The target is 50S ribosomal protein L30e.

Target sequence: MTVVEEIQSSIKSNKTIIGYNESITFIKTGKPKLVVVANNLPVSSRKEIEHNAKVGKIKLEVFDGTSRELGVICGKPYPVSAIVIKG

Starting nanobody (VHH) sequence: QLQLQESGPGLVKPSETLSLTCTVSGGSIDSLLYRWGWIRQPPGKGLEWIGHITSYGRTKYNPSLENRVTISVDTSKNQFSLKLSSVTAADTAVYYCARVDAFTGLIDHRGQGTLVTVSS

Predicted complex (target, then binder):
Amino acid sequence: MTVVEEIQSSIKSNKTIIGYNESITFIKTGKPKLVVVANNLPVSSRKEIEHNAKVGKIKLEVFDGTSRELGVICGKPYPVSAIVIKG
Amino acid sequence: QLQLQESGPGLVKPSETLSLTCTVSGGSIDSLLYRWGWIRQPPGKGLEWIGHITSYGRTKYNPSLENRVTISVDTSKNQFSLKLSSVTAADTAVYYCARVDAFTGLIDHRGQGTLVTVSS
Repeated sequence: MTVVEEIQSSIKSNKTIIGYNESITFIKTGKPKLVVVANNLPVSSRKEIEHNAKVGKIKLEVFDGTSRELGVICGKPYPVSAIVIKG
Repeated sequence: QLQLQESGPGLVKPSETLSLTCTVSGGSIDSLLYRWGWIRQPPGKGLEWIGHITSYGRTKYNPSLENRVTISVDTSKNQFSLKLSSVTAADTAVYYCARVDAFTGLIDHRGQGTLVTVSS
């Protein structure tokens, strides 16, 4: 299953956290299956989300597209820099 | 300073499995911001990507090779590997291991390469 297919499946089943800050919060407090970030995520944000994902032993994927493109996949009219797929 | 070094047999018989290991030194393979890749260059031809792997084992392969390729990672040894099954003379090439920036998709470090010849 591709990353895009996994994202779309999780949205359909209402198992997606959308947004950078929302994703960071869920990484710290929940049990995410996968973190997905846009390929244009700012460098400072890359370090922050990597740190939190490693502490939680959570997989992190870089989506092959910008935050605008990730937003489209998530069905949002705005750019989305990060999402979490819940277990 | 980060260095990547390929190792493995330089001669493989047709129909057998090509097996290479890349040892990473001067840095950790256990990073979520990089992918660990293999590329090759057949004699007189351009570079061909083979595939890459994340530190947690997620792979992506060149569709033309995916039925014959396995890339694996061993973070405890700071190593990743390539197995290419059912080789033919067409698989003769210089094989390189590489660190790939997960965000740009570009190689930022590459090994010296190792020639693998497929011959009877």

All structures and effects on binding described here are computed predictions, not laboratory measurements.

## Step 1: S31I and A102L

Consider S31I with A102L, a pair predicted to worsen binding sharply. In the starting binder, Ser31 hydrogen-bonds to Glu50 on a target helix, and Ala102 rests against Val62 on a target strand. The variant has no reliable modelled pose. Isoleucine cannot make serine's side-chain hydrogen bond and leucine may crowd the strand, so either could be responsible. Neither is kept.

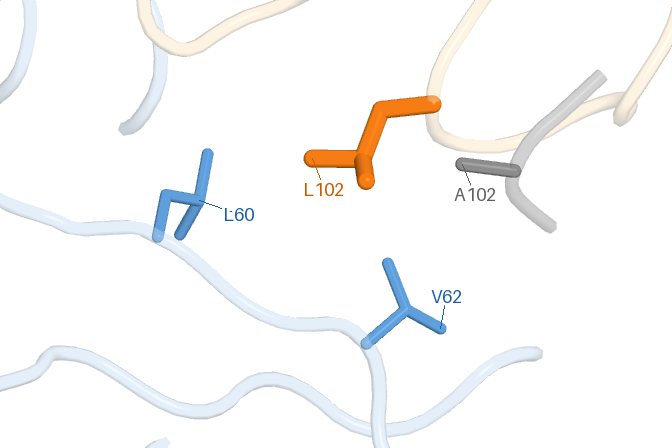
A102L beside target Leu60 and Val62, with the old side chain in gray, the new one in orange and target residues in blue. Throughout, dashed lines are the polar contacts of just the one model drawn; a bond that most other predictions lack is treated as absent in the text.

## Step 2: R35G and A102V

With R35G and A102V, predicted engagement of the target drops steeply. The binder's Arg35, in CDR1, normally hydrogen-bonds to the backbone of target Val62, the residue that binder Ala102 touches from CDR3. Glycine removes the bonding side chain while valine adds bulk, which may be why the variant finds no convincing placement. The starting design stays.

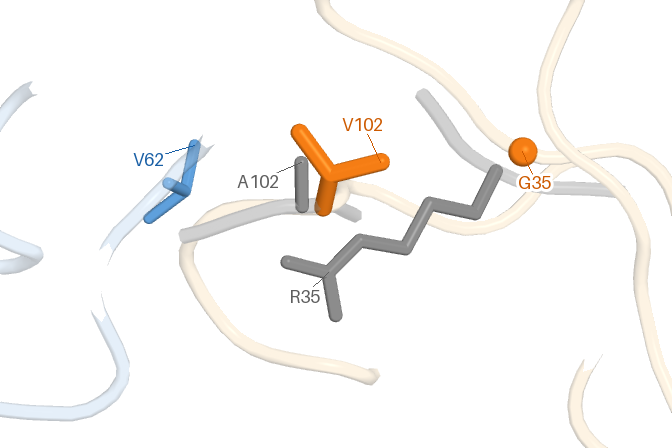
R35G and A102V around target Val62.

## Step 3: L32T and R58G

The L32T, R58G variant is expected to bind far less strongly. The binder's Leu32 nestles among target Glu50, Ala53, Lys54 and Leu60. Its Arg58, in CDR2, forms salt bridges with target Glu6 and Glu61 and hydrogen-bonds to the backbone of target Met1. The new pose is uncertain, but giving up hydrophobic surface and a complementary charge together is plausibly costly. Both mutations are dropped.

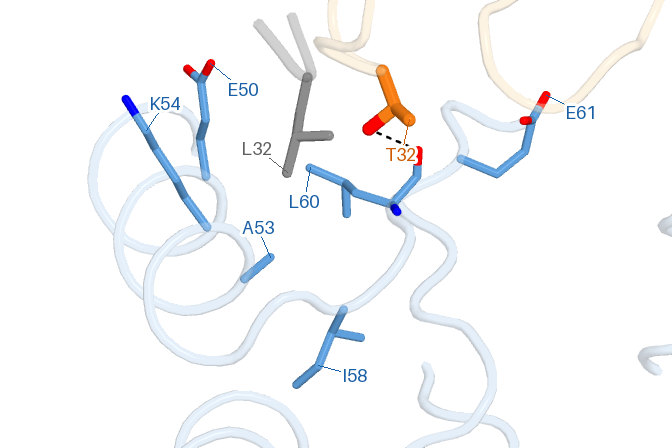
L32T among target Glu50, Ala53, Lys54 and Leu60.

## Step 4: L33T and A102L

Consider L33T with A102L, which greatly worsens modelled binding. Binder Thr33 still touches target Glu50, as leucine did, and binder Leu102 reaches target Leu60 as well as Val62. However, the backbone hydrogen bonds from binder Asp30 to target Lys54 and from binder Leu32 to target Glu50 disappear. The pair seems to loosen CDR1's hold on the helix, and is not kept.

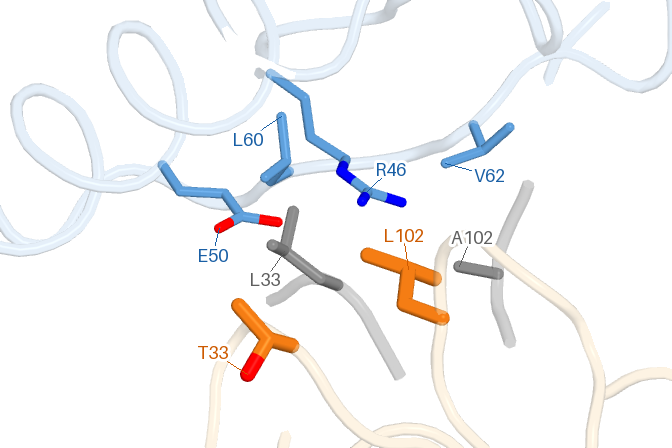
L33T and A102L near target Arg46, Glu50, Leu60 and Val62.

## Step 5: R58S and F103R

Engagement by the R58S, F103R variant is predicted to wane dramatically. The binder's Phe103, in CDR3, lies against target Val37, Asn39, Arg46 and Val62. No dependable pose emerges, but arginine here would bring a positive charge near target Arg46, while serine at binder position 58 cannot form the original salt bridges. The starting design remains the best design so far.

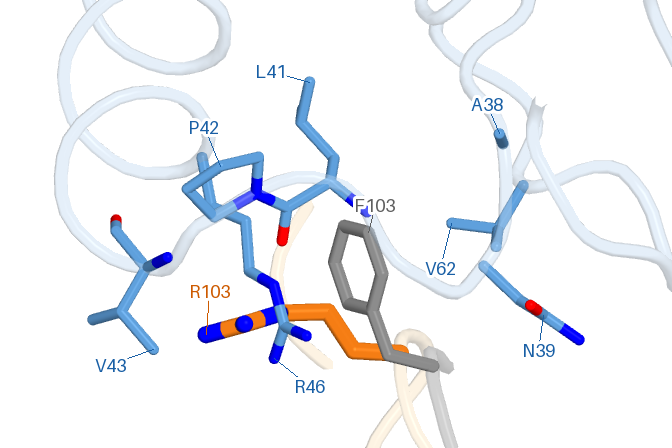
F103R laid onto the earlier design's pose, near target Asn39, Arg46 and Val62.

## Step 6: R35F and F103E

The R35F, F103E variant probably binds much less strongly, according to the prediction, and its position on the target is unclear. Phenylalanine cannot replace the hydrogen bond from binder Arg35 to the target's Val62 backbone. Glutamate at binder position 103 might look like a partner for target Arg46, but would likely suit the target's greasy Val37 and Val62 poorly. The pair is discarded.

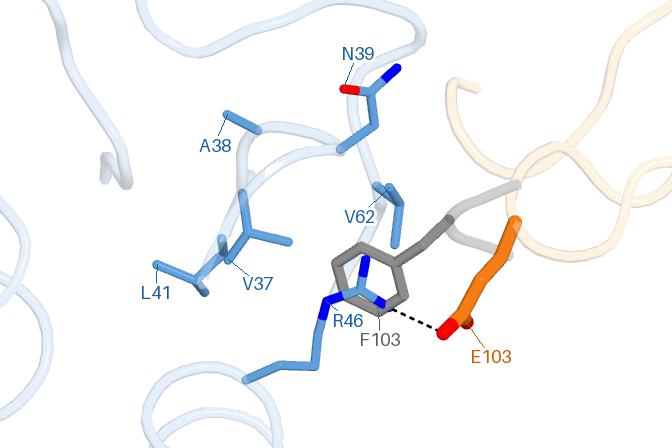
F103E beside target Val37, Asn39, Arg46 and Val62.

## Step 7: Y34V and K60Y

Consider Y34V with K60Y, which is predicted to improve binding. Binder Lys60 in CDR2 has no lasting target contact, whereas Tyr60 hydrogen-bonds to target Glu61, and binder Arg58 gives up its close packing against that glutamate. Binder position 34 makes no consistent contact before or after. The new bond may help, though an indirect effect of valine is also possible. Both mutations carry forward.

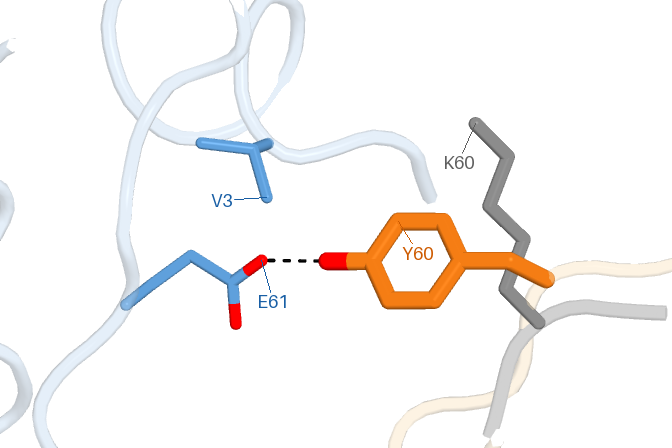
K60Y with target Val3 and Glu61.

## Step 8: S31E and V100Y

With S31E and V100Y added, computed engagement intensifies. By now binder Ser31 only grazes target Glu50 and Lys54, and neither new residue holds a stable contact. The changes lie elsewhere: binder Leu33 reaches target Leu60 and binder Arg35 gains a salt bridge to target Asp64, while CDR1 loses its backbone hydrogen bonds to the helix. The loops may be settling differently, but the contacts do not reveal which mutation matters. Both join the best design so far.

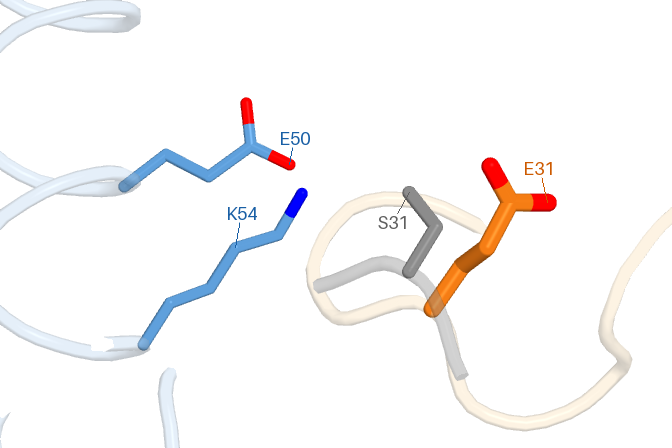
S31E near target Glu50 and Lys54.

## Step 9: L33D and F103L

The L33D, F103L variant is expected to bind far more weakly, and cannot be placed with confidence. Binder Leu33 leans on target Glu50 and Leu60, so aspartate would face both a like charge and a hydrophobic neighbour. Leucine at binder position 103 stays nonpolar but lacks the broad face of phenylalanine's ring. Either could hurt, and neither is retained.

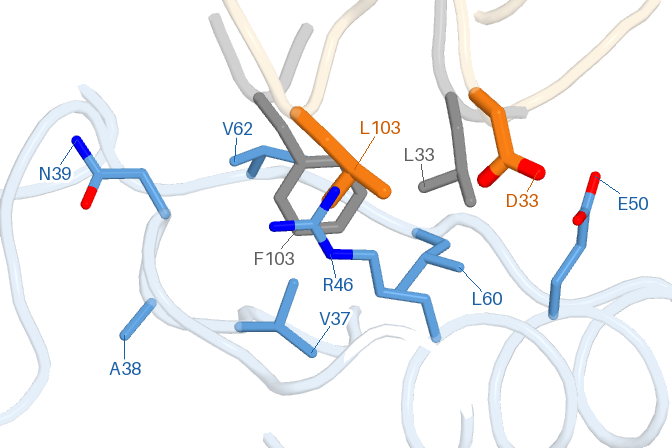
L33D and F103L laid onto the earlier design's pose, with target Val37, Arg46, Glu50, Leu60 and Val62.

## Step 10: Y56R and R58N

Consider Y56R with R58N, which substantially worsens predicted binding. Binder Arg56 takes over the salt bridges to target Glu6 and Glu61, and binder Asn58 hydrogen-bonds to the latter. Gone are tyrosine's bond to the backbone of target Leu60, the old arginine's bond to that of target Met1, and binder Tyr60's bond to target Glu61. Keeping the charge pairs is apparently not enough, and the variant is set aside.

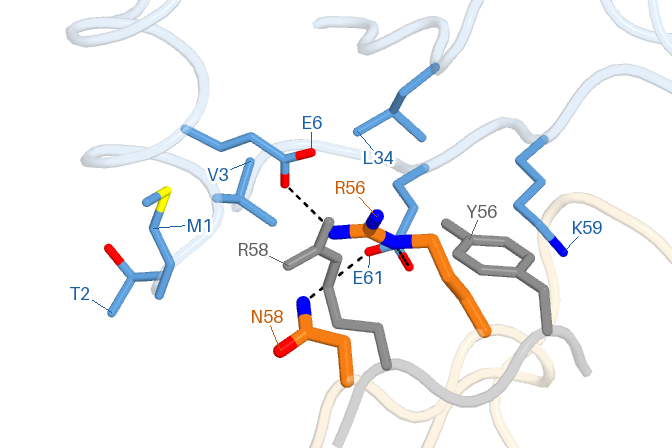
Y56R and R58N among target Met1, Glu6, Leu34, Lys59 and Glu61.

## Step 11: L32W and F103N

Modelled engagement by the L32W, F103N variant falls a long way, leaving no trustworthy pose. Tryptophan may be too large for the spot binder Leu32 fills between target Ala53, Lys54 and Leu60. Asparagine, small and polar, would cover target Val37 and Val62 less well than binder Phe103 does. The best design so far is unchanged.

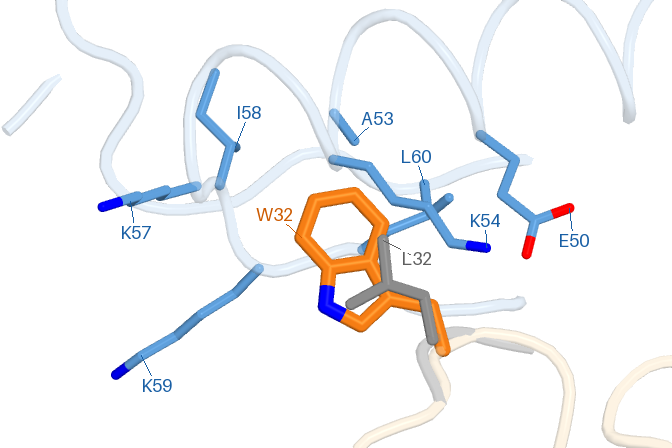
L32W laid onto the earlier design's pose, beside target Ala53, Lys54 and Leu60.

## Step 12: R35N and A102G

The R35N, A102G variant is predicted to bind less strongly. At this stage binder Arg35 forms salt bridges with target Glu61 and Asp64 and bonds to the target's Val62 backbone; the shorter, neutral asparagine does none of this. Binder Gly102, lacking alanine's methyl group, only brushes target Val62. Both changes plausibly weaken the grip on the strand, and both are dropped.

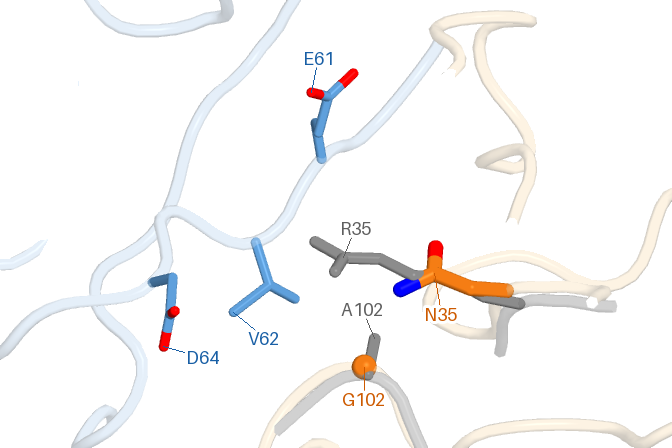
R35N and A102G facing target Glu61, Val62 and Asp64.

## Step 13: T59A and L106E

Consider T59A with L106E, which leaves predicted binding about the same. Binder positions 59 in CDR2 and 106 in CDR3 make no persistent target contact in either form, which may explain the tolerance. The salt bridge from binder Arg35 to target Asp64 and the packing of binder Tyr56 against target Leu60 both lapse at little apparent cost. The mutations are not adopted.

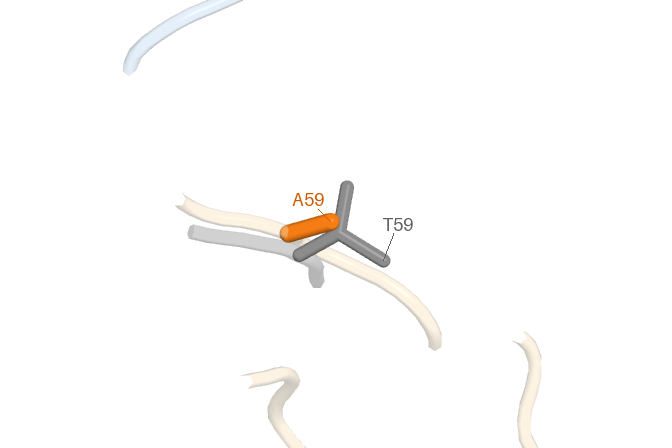
T59A, with no target residue close enough to be drawn.

## Step 14: L33A and Y56K

Engagement by the L33A, Y56K variant wanes in the prediction. Binder Ala33 scarcely reaches target Glu50 and Leu60, which leucine covered. Binder Lys56 gains a salt bridge to target Glu6, but sits near the like charge of target Lys33 and loses tyrosine's hydrogen bonds to the target's Glu61 and Leu60 backbone. The losses seem to outweigh the gains, so neither mutation stays.

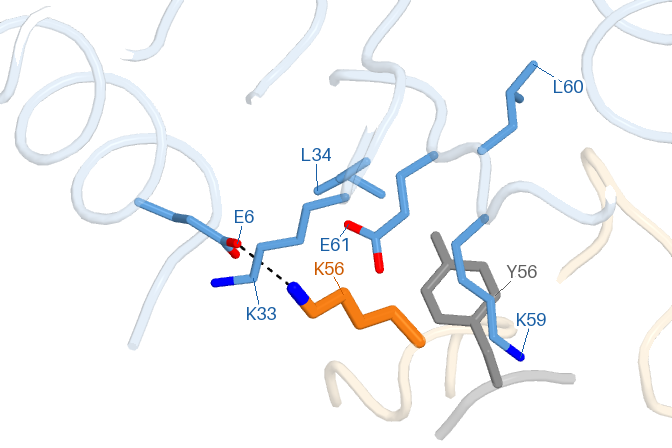
Y56K near target Glu6, Lys33, Leu34 and Glu61.

## Step 15: E31S and L106E

The E31S, L106E variant is expected to bind less strongly. The binder's restored Ser31 just skims target Glu50, and its Glu106 makes no regular contact. Binder Arg35 loses target Asp64, but that also happens in step 13, where L106E is tolerated. This hints that binder Glu31 is useful, though its contacts do not show why. The design from step 8 stands.

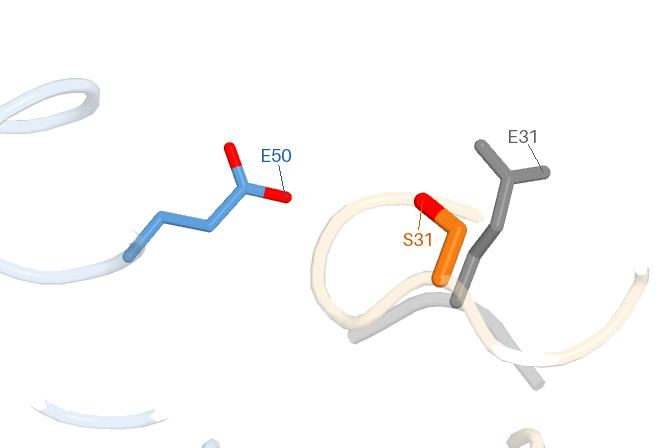
E31S beside target Glu50.

## Step 16: I29V and L32I

Consider I29V with L32I, two conservative CDR1 changes that together improve modelled binding. Binder Ile32 trades target Ala53 for Glu50 while keeping Lys54 and Leu60; binder position 29 stays out of steady contact. In CDR2, Thr54 now hydrogen-bonds to target Glu61 in place of binder Tyr56 and Tyr60, and binder Ser55 gains a backbone hydrogen bond to target Lys59. Subtle reshaping of one loop may seat its neighbour better. Both mutations carry forward.

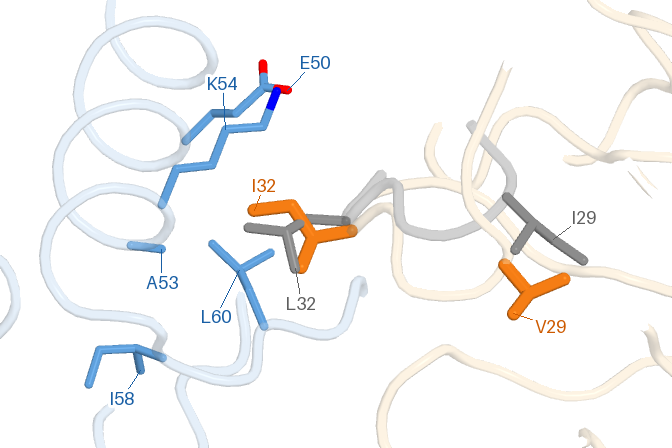
I29V and L32I with target Glu50, Ala53, Lys54 and Leu60.

## Step 17: L33F and F103V

With L33F and F103V, predicted engagement declines sharply. Binder Phe33 spreads beyond target Glu50 and Leu60 onto Val37, Arg46 and Val62, while binder Val103 retains only target Arg46. Binder Ser55 also loses its bond to target Lys59. A ring arriving from CDR1 does not appear to replace the one from CDR3, and the pair is rejected.

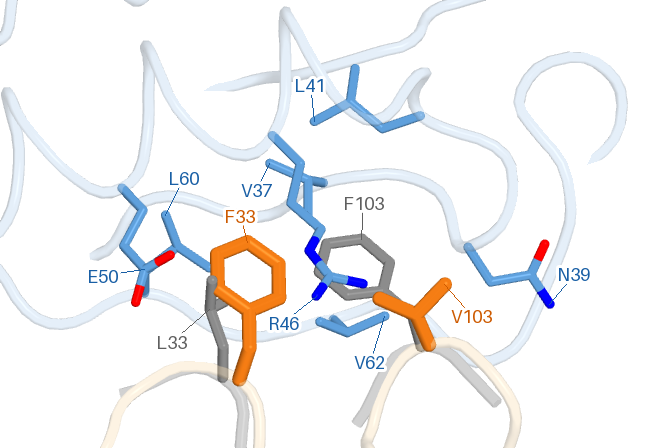
L33F and F103V against target Val37, Arg46, Glu50, Leu60 and Val62.

## Step 18: I32L and A102L

The I32L, A102L variant is computed to bind much less strongly. Binder Leu32 touches target Lys57 instead of isoleucine's partners, and binder Leu102 adds target Leu60 to Val62. Meanwhile, binder Arg35 exchanges its links to target Val62 and Asp64 for a salt bridge with target Glu61. Since earlier designs accommodate Leu32, crowding at position 102 is the likelier cause, though it is never tested alone. Neither is kept.

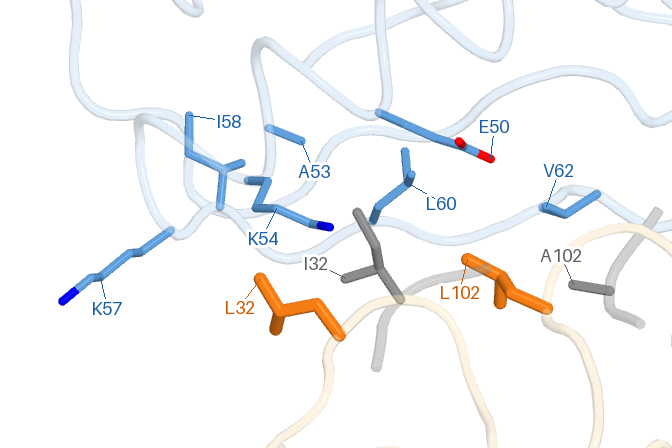
I32L and A102L near target Lys54, Lys57, Leu60 and Val62.

## Step 19: S55T and Y56K

Consider S55T with Y56K, a CDR2 pair predicted to worsen binding greatly. Binder Thr55 loses serine's backbone hydrogen bond to target Lys59. Binder Lys56 turns tyrosine's hydrogen bond with target Glu6 into a salt bridge, but no longer lies against target Lys59. Close fit may matter more here than an extra charge pair, and both mutations are dropped.

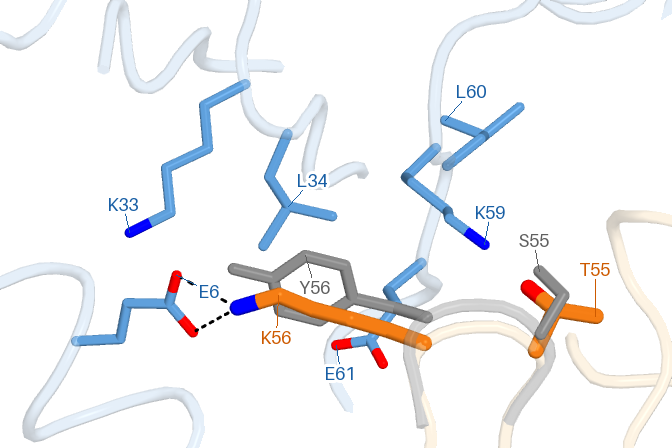
S55T and Y56K beside target Glu6, Leu34, Lys59 and Glu61.

## What this target wants

The best design overall comes from step 16. It carries I29V, S31E, L32I, Y34V, K60Y and V100Y, and is predicted to bind far better than the start, with a confidently modelled interface.

Final sequence: QLQLQESGPGLVKPSETLSLTCTVSGGSVDEILVRWGWIRQPPGKGLEWIGHITSYGRTYYNPSLENRVTISVDTSKNQFSLKLSSVTAADTAVYYCARYDAFTGLIDHRGQGTLVTVSS

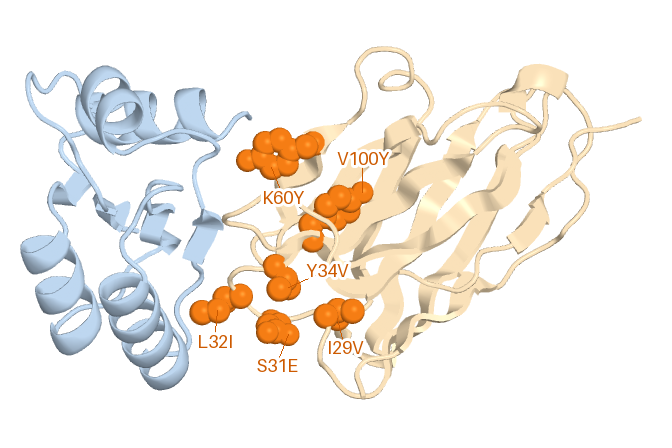
The whole final complex, with the target in pale blue, the binder in pale orange and side chains that differ from the start as orange spheres.

The predictions favor a closely fitted hydrophobic centre. On the binder, that means an aromatic Phe103 against target Val37, Asn39, Arg46 and Val62, a small Ala102 beside it, and medium-sized aliphatic residues, Ile32 and Leu33, where the target's helix meets its Leu60.

Around that centre, they favor long, positive side chains that reach both acids and backbone. Binder Arg35 links to target Asp64 and Val62, and binder Arg58 to the target's Glu6, Glu61 and N-terminus. The binder's small, polar Thr54 and Ser55 and aromatic Tyr56 complete the fit around target Lys59 and Glu61. Its Val29, Glu31, Val34, Tyr60 and Tyr100 arrive in favorable pairs but make no steady final contact, so any benefit from them is probably indirect.

Because every mutation has a partner, the cautions are inferences too. The predictions argue against enlarging binder position 102, replacing the rings at 56 and 103, shortening the arginines at 35 and 58, or putting polar residues at 32 and 33.